# Tuning an antibody Fv against a bacterial DUF1488 protein

The target is a bacterial DUF1488 domain-containing protein: MIEFPNHSRSYDQTRRAVRFWGYDSAIEASFFVTEGALKRLQSDAYLDEPGLLHAFDANRDRICAAAARVYVRGSRGSYDLVAANF

The starting binder is an antibody Fv: VH: EVTLKESGPALVKPTQTLTLTCTFSGFGSIVAEQEVGWIRQPPGKALEWLANIFASDYKQYNPSLKNRLTISKDTSKNQVVLTMTNMDPVDTATYYCARDDLGYFDVWGQGTMVTVSS VL: DIQMTQSPSSLSASVGDRVTITCLASEDILGWLAWYQQKPGKAPKLLIYAASKLESGVPSRFSGSGSGTDYTLTISSLQPEDFATYYCQQGWGNPLTFGGGTKVEIK

The two are predicted to dock like this:
């Protein structure tokens, strides 16, 4: 079962997304939640780095739940969460 | 090709703290992007996993040793550092660092022997 | 903790022999098993990951099989360089755990 004990996150300017990590025993998986997804979750979000990180932090539980639904052990090391996932 | 090399003291007295470093070298070997584990092996005995540090800097420890272990990255030196407190003669072992790839260790250092005695 | 029991603990064999080594997990590890080879004074070397997948550069005489709790490493025709100790390791649970090892010796 994938878990999200690491509350760290970072803004990826190239992807225009917030990166965070899940852990499935000894496996670390990367997740990228796009600015489109963050805007859907928080319609008043500023689309700069501080604004997107704030939108992520305010909606972390829903974002982690969406990440858990798309995660498949052994499938891949990274996943994109787009607006359609919410 | 990525290579790893352990370094640290060969002899430690009981109760002292052991500090080991794992140095990455080779093209494209940036420790900040690597997942690294530490494994030890007492003379003539089986391997025991100690700790992992992930690319995100998140850390996992063997629960039986959790209170004695600290793992960290020193990106300025391209190193991973393991400290183990309150060393005891039973901790005498060869200590390895290894690259973790989804729970499998695909690249290993040569190992460093640490003897704990008075 | 998931305990990994290897058998036999040692064996003697001749060049050309077919060798099998077994690894029993105390609970289902869903195929998350690696095999390592270790020669005296050297670090372990990964041979097999995901129970049956051959690591790059490893000779095809090595193969892995199994599922659930029961896993096997097979060397189809033992070569002089294959005399070593072999370890299994599960990657499913936390902590990661290794088997006790199987020493393969020349007969």
């Amino acid at each position: 079962m994938i878990e999200f004990p690491n509350h760290s996150r970072s803004y990826d300017q190239t992807r225009r997304a917030v990166r965070f990590w899940g852990y499935d025993s000894a496996i670390e998986a990367s997740f990228f939640v796009t600015e489109g997804a963050l805007k859907r979750l928080q319609s008043d979000a500023y689309l700069d780095e501080p604004g997107l990180l704030h939108a992520f932090d305010a909606n972390r539980d829903r974002i982690c739940a969406a990440a858990a639904r798309v995660y498949v052990r052994g499938s891949r090391g990274s996943y994109d969460l787009v607006a359609a996932n919410f | 090709e990525v290579t790893l090399k352990e370094s640290g003291p060969a002899l430690v007295k009981p109760t002292q703290t052991l500090t080991l470093t794992c140095t990455f070298s080779g093209f494209g070997s940036i420790v900040a992007e690597q997942e690294v584990g530490w494994i030890r092996q007492p003379p003539g005995k089986a391997l025991e996993w100690l700790a992992n540090i992930f690319a995100s800097d998140y850390k996992q420890y063997n629960p039986s040793l959790k209170n004695r272990l600290t793992i960290s990255k020193d990106t300025s030196k391209n190193q991973v550092v393991l400290t183990m407190t309150n060393m005891d003669p039973v901790d005498t072992a060869t200590y390895y660092c290894a690259r973790d790839d989804l729970g499998y260790f695909d690249v290993w250092g040569q190992g460093t022997m640490v003897t704990v005695s008075s | 903790d998931i305990q990994m029991t290897q058998s036999p603990s040692s064996l003697s064999a001749s060049v050309g022999d077919r060798v099998t080594i077994t690894c029993l997990a105390s609970e289902d590890i869903l195929g998350w098993l690696a095999w390592y080879q270790q020669k005296p004074g050297k670090a372990p070397k990964l041979l097999i990951y995901a129970a049956s997948k051959l690591e790059s550069g490893v000779p095809s005489r090595f193969s892995g099989s199994g599922s659930g709790t029961d896993y096997t490493l097979t060397i189809s025709s033992l070569q002089p360089e294959d005399f070593a100790t072999y370890y299994c390791q599960q990657g499913w649970g936390n902590p990661l755990t290794f088997g006790g090892g199987t020493k393969v010796e020349i007969k």

Binder residues carry HC (heavy chain) or LC (light chain) and are numbered sequentially along each chain, not by an antibody scheme. Unprefixed residues belong to the target.

The site centers on the S25–A26 turn and its flanking strands, which carry W21, Y23, I27 and E28. Beside it lies a loop running from R73 to G77. Initially, CDR-H2 sits against Y23 and E28, CDR-H3 meets I27, and the light chain covers the turn and R73.

All structures and outcomes here are computed predictions, untested by experiment.

## HC E35D/LC N94G

When these substitutions enter the starting design, predicted binding weakens. HC E35 sits near the like-charged E28, and aspartate shortens it without removing the charge. LC N94 only grazes S25, though glycine could loosen its loop. The variant has no reliable pose to explain the loss, and the start remains the working design.

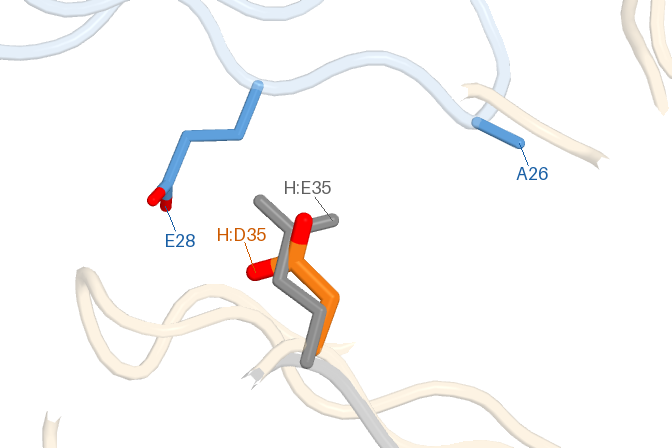
HC E35D overlaid on the earlier pose near A26 and E28, with the old side chain gray, the new one orange and target residues blue. These views use one predicted model apiece and draw its polar contacts as dashes; the discussion ignores those that don't recur across predictions.

## HC A55E/HC L102Q

Following these substitutions, the complex shows improved predicted binding. HC A55 hardly reaches E28, whereas the longer glutamate forms a salt bridge with R19. HC 102 trades leucine's packing on I27 for glutamine's on R76, and the LC N94 backbone gains a hydrogen bond to S25. Either polar side chain may suit this arginine-bearing surface. Both are carried forward.

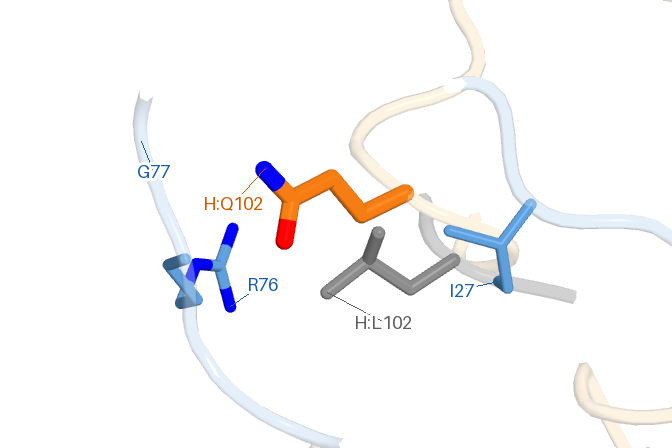
HC L102Q with I27, R76 and G77.

## HC F54V/LC G93A

Here's my read on this pair: probably a large loss in predicted affinity. HC F54 lies against Y23 and E28, a span valine may struggle to cover. LC G93A adds a methyl group close to S25 and A26. With no dependable pose, lost packing and crowding both remain guesses. Neither substitution is kept.

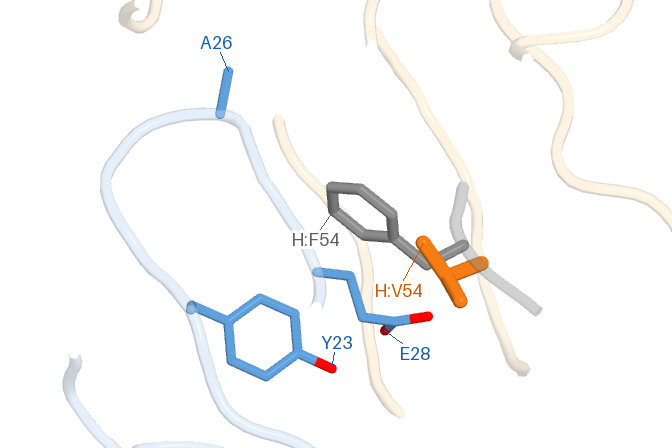
HC F54V overlaid on the earlier pose with Y23, A26 and E28.

## HC F54N/HC S56V

When this pair is introduced, modelled binding is greatly weakened. Asparagine removes the ring resting on Y23 and E28, while valine removes the hydroxyl that hydrogen-bonds to N6, Y23 and E28. Either could matter, but the variant cannot be placed with confidence and is dropped.

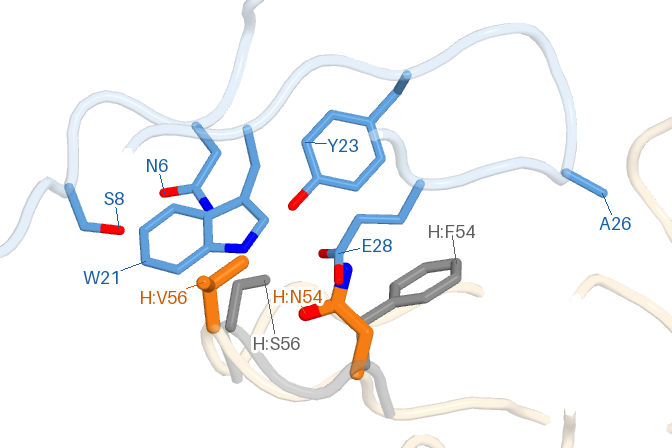
HC F54N/HC S56V overlaid on the earlier pose, with N6, W21, Y23 and E28.

## HC E55A/HC Q102S

Following these substitutions, predicted binding is badly impaired. Alanine cannot keep the salt bridge to R19, and serine is probably too short to lie against R76 as glutamine does. No clear pose emerges to separate the effects, and the working design stands.

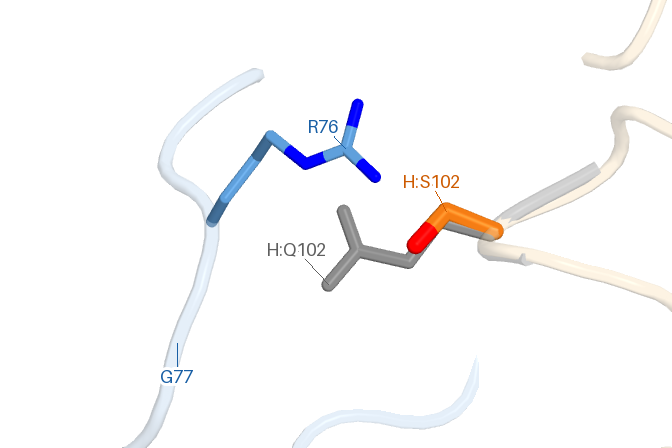
HC Q102S overlaid on the earlier pose beside R76 and G77.

## HC G103N/LC L30N

I read this variant as a probable gain in computed affinity. HC G103 has no lasting target contact, but asparagine hydrogen-bonds to the A26 backbone, a plausible source of the gain. LC 30 stays at the fringe near R73, now also brushing G74.

Elsewhere, LC N94 settles against A26, while hydrogen bonds from HC S56 to E28 and from the LC W92 backbone to S25 disappear. Both substitutions join the working design.

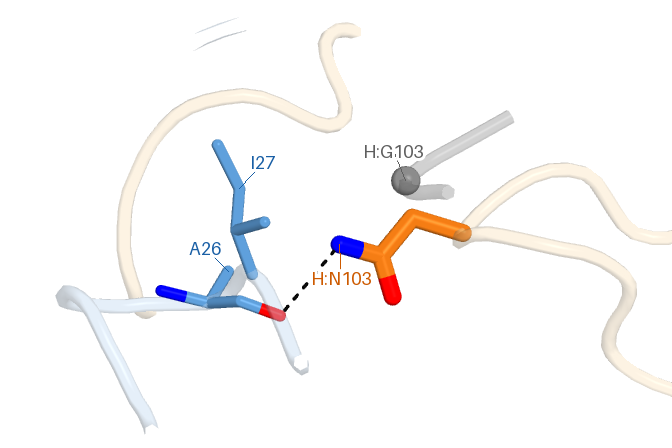
HC G103N with A26 and I27.

## HC D100A/LC W32V/LC G91P

When this trio is introduced, predicted binding improves greatly. LC W32 spreads over I27, G74 and R76 and hydrogen-bonds to the G74 backbone; the smaller valine rests against R73 instead. HC 100 has no steady contact before or after, and LC 91 still just skims A26 and I27.

The whole pose shifts. HC E55 now packs against W21 and hydrogen-bonds to S30 and, through its backbone, E28. HC E35 escapes the like charge of E28, while HC F54 leaves Y23 and HC S56 lets go of N6. Removing the bulky tryptophan may permit this reseating, but no substitution is isolated. All three are carried forward.

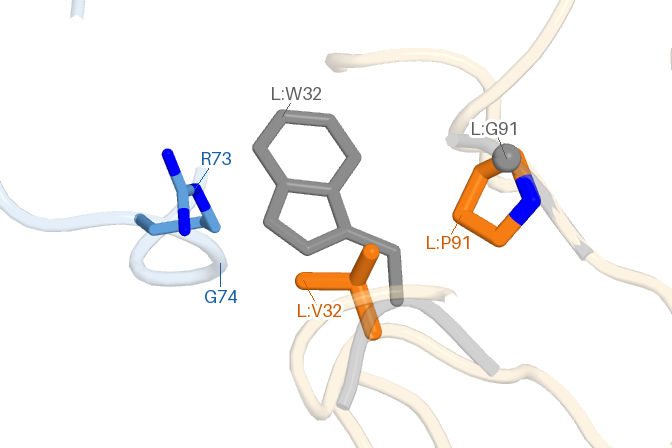
LC W32V/LC G91P near R73 and G74, with the old binder overlaid on the new pose.

## HC Q102Y/HC N103M

Following this pair, modelled binding drops sharply. Tyrosine keeps glutamine's packing on I27 and R76 but hydrogen-bonds to the G74 backbone instead of Y79. Methionine leans on I27 and gives up asparagine's bond to the A26 backbone. HC E55 also loses its recent contacts with W21, E28 and S30, suggesting that the bulkier CDR-H3 disturbs the wider fit. The pair is dropped.

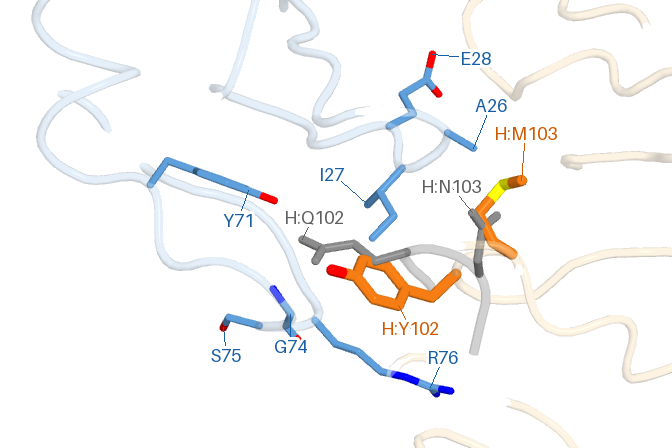
HC Q102Y/HC N103M with A26, I27, G74 and R76.

## HC D101R/LC Y49R

My read here is a probable large loss in predicted affinity. HC D101 and LC Y49 both lie against R76, and the aspartate also hydrogen-bonds to the G77 backbone. Neither new arginine holds a target contact, plausibly because R76 repels them. HC E55 again loses contacts with W21, E28 and S30. The working design is unchanged.

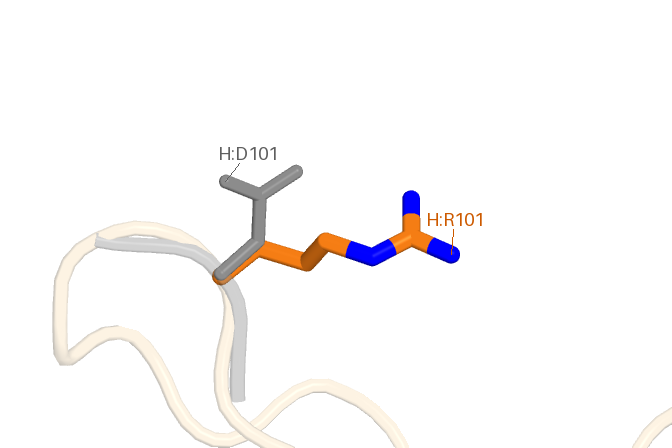
HC D101R with the old binder overlaid on the new pose and no target residue near enough to draw.

## HC Y58L/LC Y49K

When these substitutions are made, binding is expected to be much weaker. Leucine replaces a ring packed against Y23, and lysine puts a positive charge where tyrosine supports R76. Poorer packing and repulsion are both plausible, though no trustworthy pose confirms either. Both tyrosines stay.

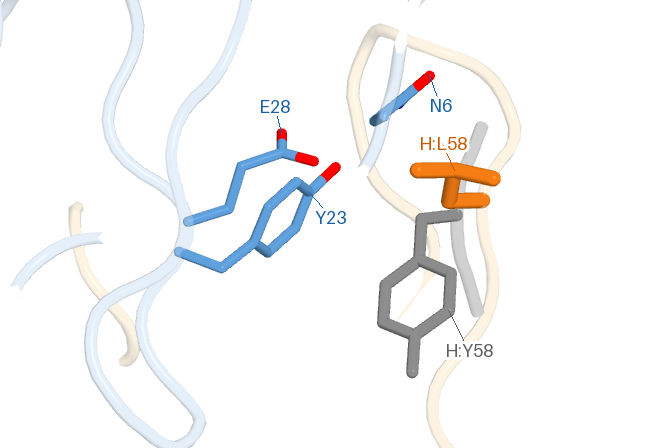
HC Y58L overlaid on the earlier pose with N6, Y23 and E28.

## HC E55A/LC K53N

Following this pair, predicted binding is essentially unchanged. Alanine loses glutamate's side-chain contacts with W21 and S30 but keeps the backbone hydrogen bond to E28. LC 53 remains marginal near G74.

The glutamate side chain thus looks dispensable in this pose, although new contacts may compensate: HC D101 forms a salt bridge with R76, and HC Q102 bonds to the G77 backbone. The variant is not adopted.

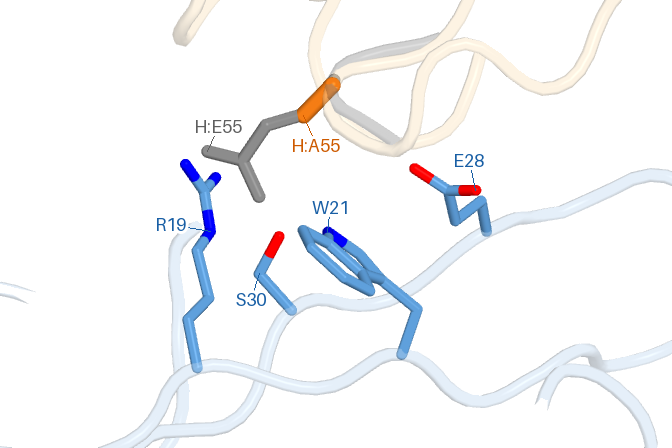
HC E55A with R19, W21, E28 and S30.

## HC F54V/HC N103D/LC N30D

This variant reads as a likely steep loss in computed affinity. Valine still packs against E28, and LC D30 turns packing on R73 into a salt bridge. However, HC D103 loses the bond to the A26 backbone, perhaps because aspartate lacks asparagine's hydrogen-bond donor. HC Q102 also lets go of Y79, and LC A50 of G74. Nothing is carried forward.

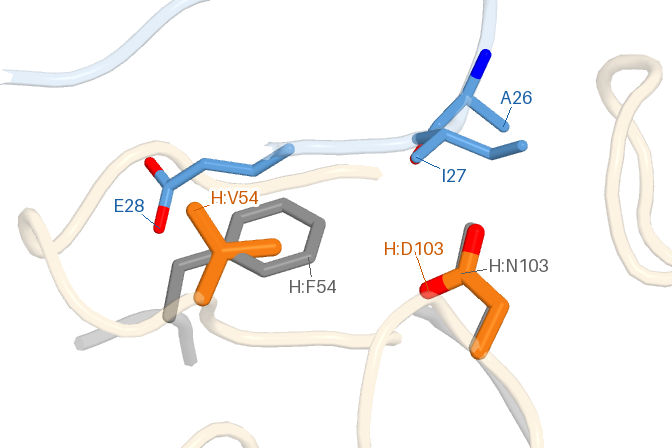
HC F54V/HC N103D with A26, I27 and E28.

## HC Q102L/LC V32W

When these starting residues are restored, predicted binding is far weaker. Leucine packs against I27 and R76 but cannot hydrogen-bond to Y79. Tryptophan reaches beyond R73 to I27 and G74, yet CDR-H2 slips back toward its earlier contacts at N6 and Y23, and HC E55 loses contacts with W21, E28 and S30. Extra local packing may come at the expense of overall seating. Neither reversion is kept.

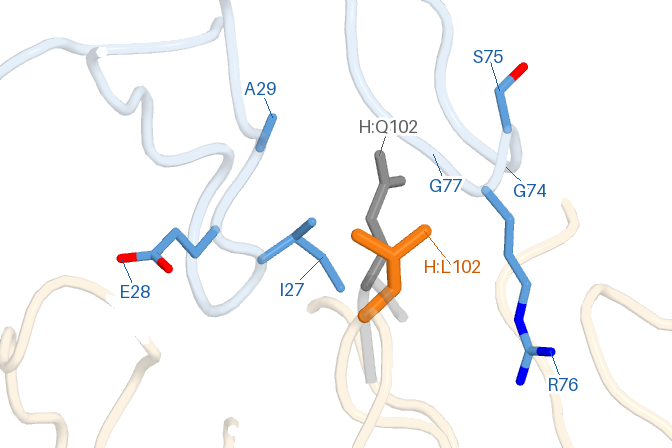
HC Q102L with I27, G74, R76 and G77.

## HC S56L/HC Q102Y

Following these substitutions, the modelled complex binds much less well. Leucine stays against W21 but loses serine's hydrogen bonds to Y23 and E28. Tyrosine leaves R76 and Y79 for Y71, R73 and G74, and HC E35 is again close to E28. Tyrosine's new packing and hydrogen bonds apparently cannot offset these changes, and the pair is set aside.

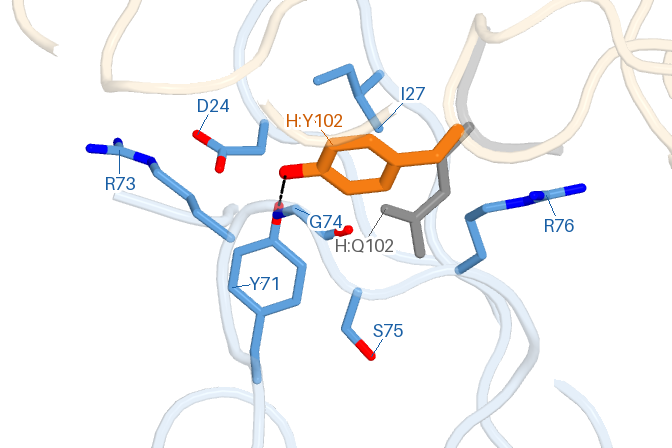
HC Q102Y with I27, Y71, R73, G74 and R76.

## HC S56R/HC D101K/LC W92Y

Here's my read on this trio: probably much lower predicted affinity. HC R56 retains W21 but forfeits the bonds to Y23 and E28. HC K101 loses the G77 backbone bond and sets a positive charge against R76. LC Y92 preserves most of tryptophan's contacts, apart from D24. The HC E55 backbone also releases E28. The heavy-chain changes look the likelier culprits, and all three are dropped.

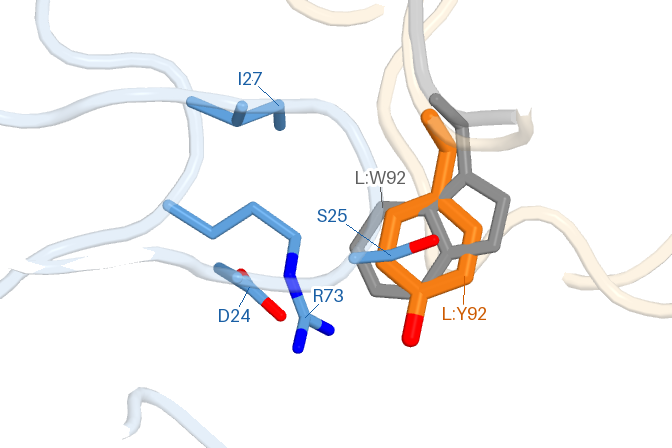
LC W92Y with D24, S25, I27 and R73.

## HC Q102I/HC D106Y/LC P91E

When these enter the working design, computed binding falls steeply. Isoleucine keeps the packing on I27 and R76 without the Y79 bond. HC D106Y removes a salt bridge to R76 and offers no steady contact in return, while LC 91 still only brushes A26 and I27. HC E55 loses contacts with W21, E28 and S30, so the damage may be widespread. The working design stands.

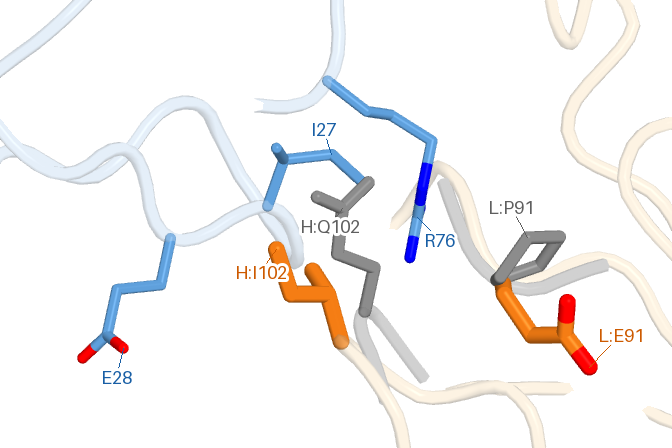
HC Q102I/LC P91E near I27, E28 and R76, with the old binder overlaid on the new pose.

## HC Y58F/LC K53L

Following this pair, predicted binding is about the same. Without tyrosine's hydroxyl, HC 58 eases from packing on Y23 to grazing Y23 and E28. LC 53 loses its faint contact with G74 and S75, while HC Y104 gains packing on G74. Neither the hydroxyl nor the lysine seems essential, but the variant is not adopted.

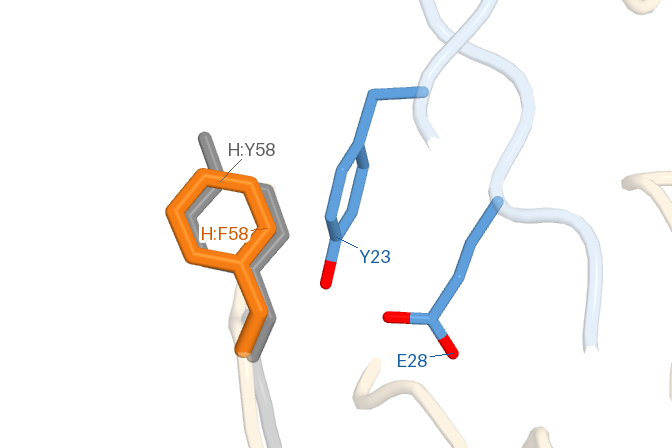
HC Y58F with Y23 and E28.

## HC F54Y/LC E55D

My read on these is probably no real difference in predicted affinity. Tyrosine keeps the packing on E28 and adds a hydrogen bond to the A26 backbone, while aspartate preserves the salt bridge to R76. HC Q102 swaps its Y79 bond for one to the G77 backbone, suggesting that Y79 itself is optional. The working design stays as it is.

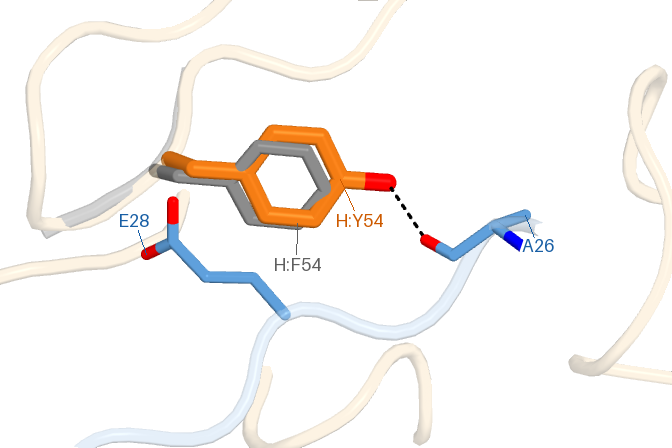
HC F54Y with A26 and E28.

## The final design

The best design combines HC A55E/HC D100A/HC L102Q/HC G103N with LC L30N/LC W32V/LC G91P. It is predicted to bind far better than the start, with a confidently modelled interface.

Its sequence is: VH: EVTLKESGPALVKPTQTLTLTCTFSGFGSIVAEQEVGWIRQPPGKALEWLANIFESDYKQYNPSLKNRLTISKDTSKNQVVLTMTNMDPVDTATYYCARADQNYFDVWGQGTMVTVSS VL: DIQMTQSPSSLSASVGDRVTITCLASEDINGVLAWYQQKPGKAPKLLIYAASKLESGVPSRFSGSGSGTDYTLTISSLQPEDFATYYCQQPWGNPLTFGGGTKVEIK

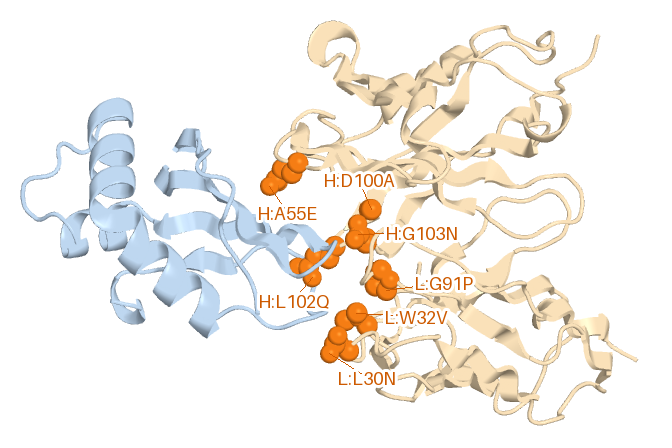
The final complex, with the target pale blue, the binder pale orange and side chains that differ from the start as orange spheres.

## What this target wants from a binder

Every variant combines substitutions, so preferences at single positions are inferences.

Around R76, the predictions favor acidic and aromatic side chains. HC D106 and LC E55 form salt bridges, with aspartate also tolerated at LC 55, while HC D101, HC Y104 and LC Y49 supply packing. Variants with arginine or lysine at HC 101 or LC 49 all fare much worse.

Near A26 and I27, they favor neutral amides: glutamine at HC 102 to combine packing with hydrogen bonding, and asparagine at HC 103 to reach the A26 backbone. Variants replacing that glutamine with serine, leucine, isoleucine or tyrosine all lose ground. LC W92 holds the turn and R73, alongside a compact LC V32.

Along W21, Y23 and E28, they favor a small hydroxyl side chain at HC 56 and aromatic rings at HC 54 and HC 58, where either phenylalanine or tyrosine serves. In the final pose, the HC 55 backbone bond to E28 appears to matter more than its side chain.

Overall, the predictions argue against positive charge beside R76, bulk at HC 56, and local gains in packing that pull CDR-H2 off the E28 strand.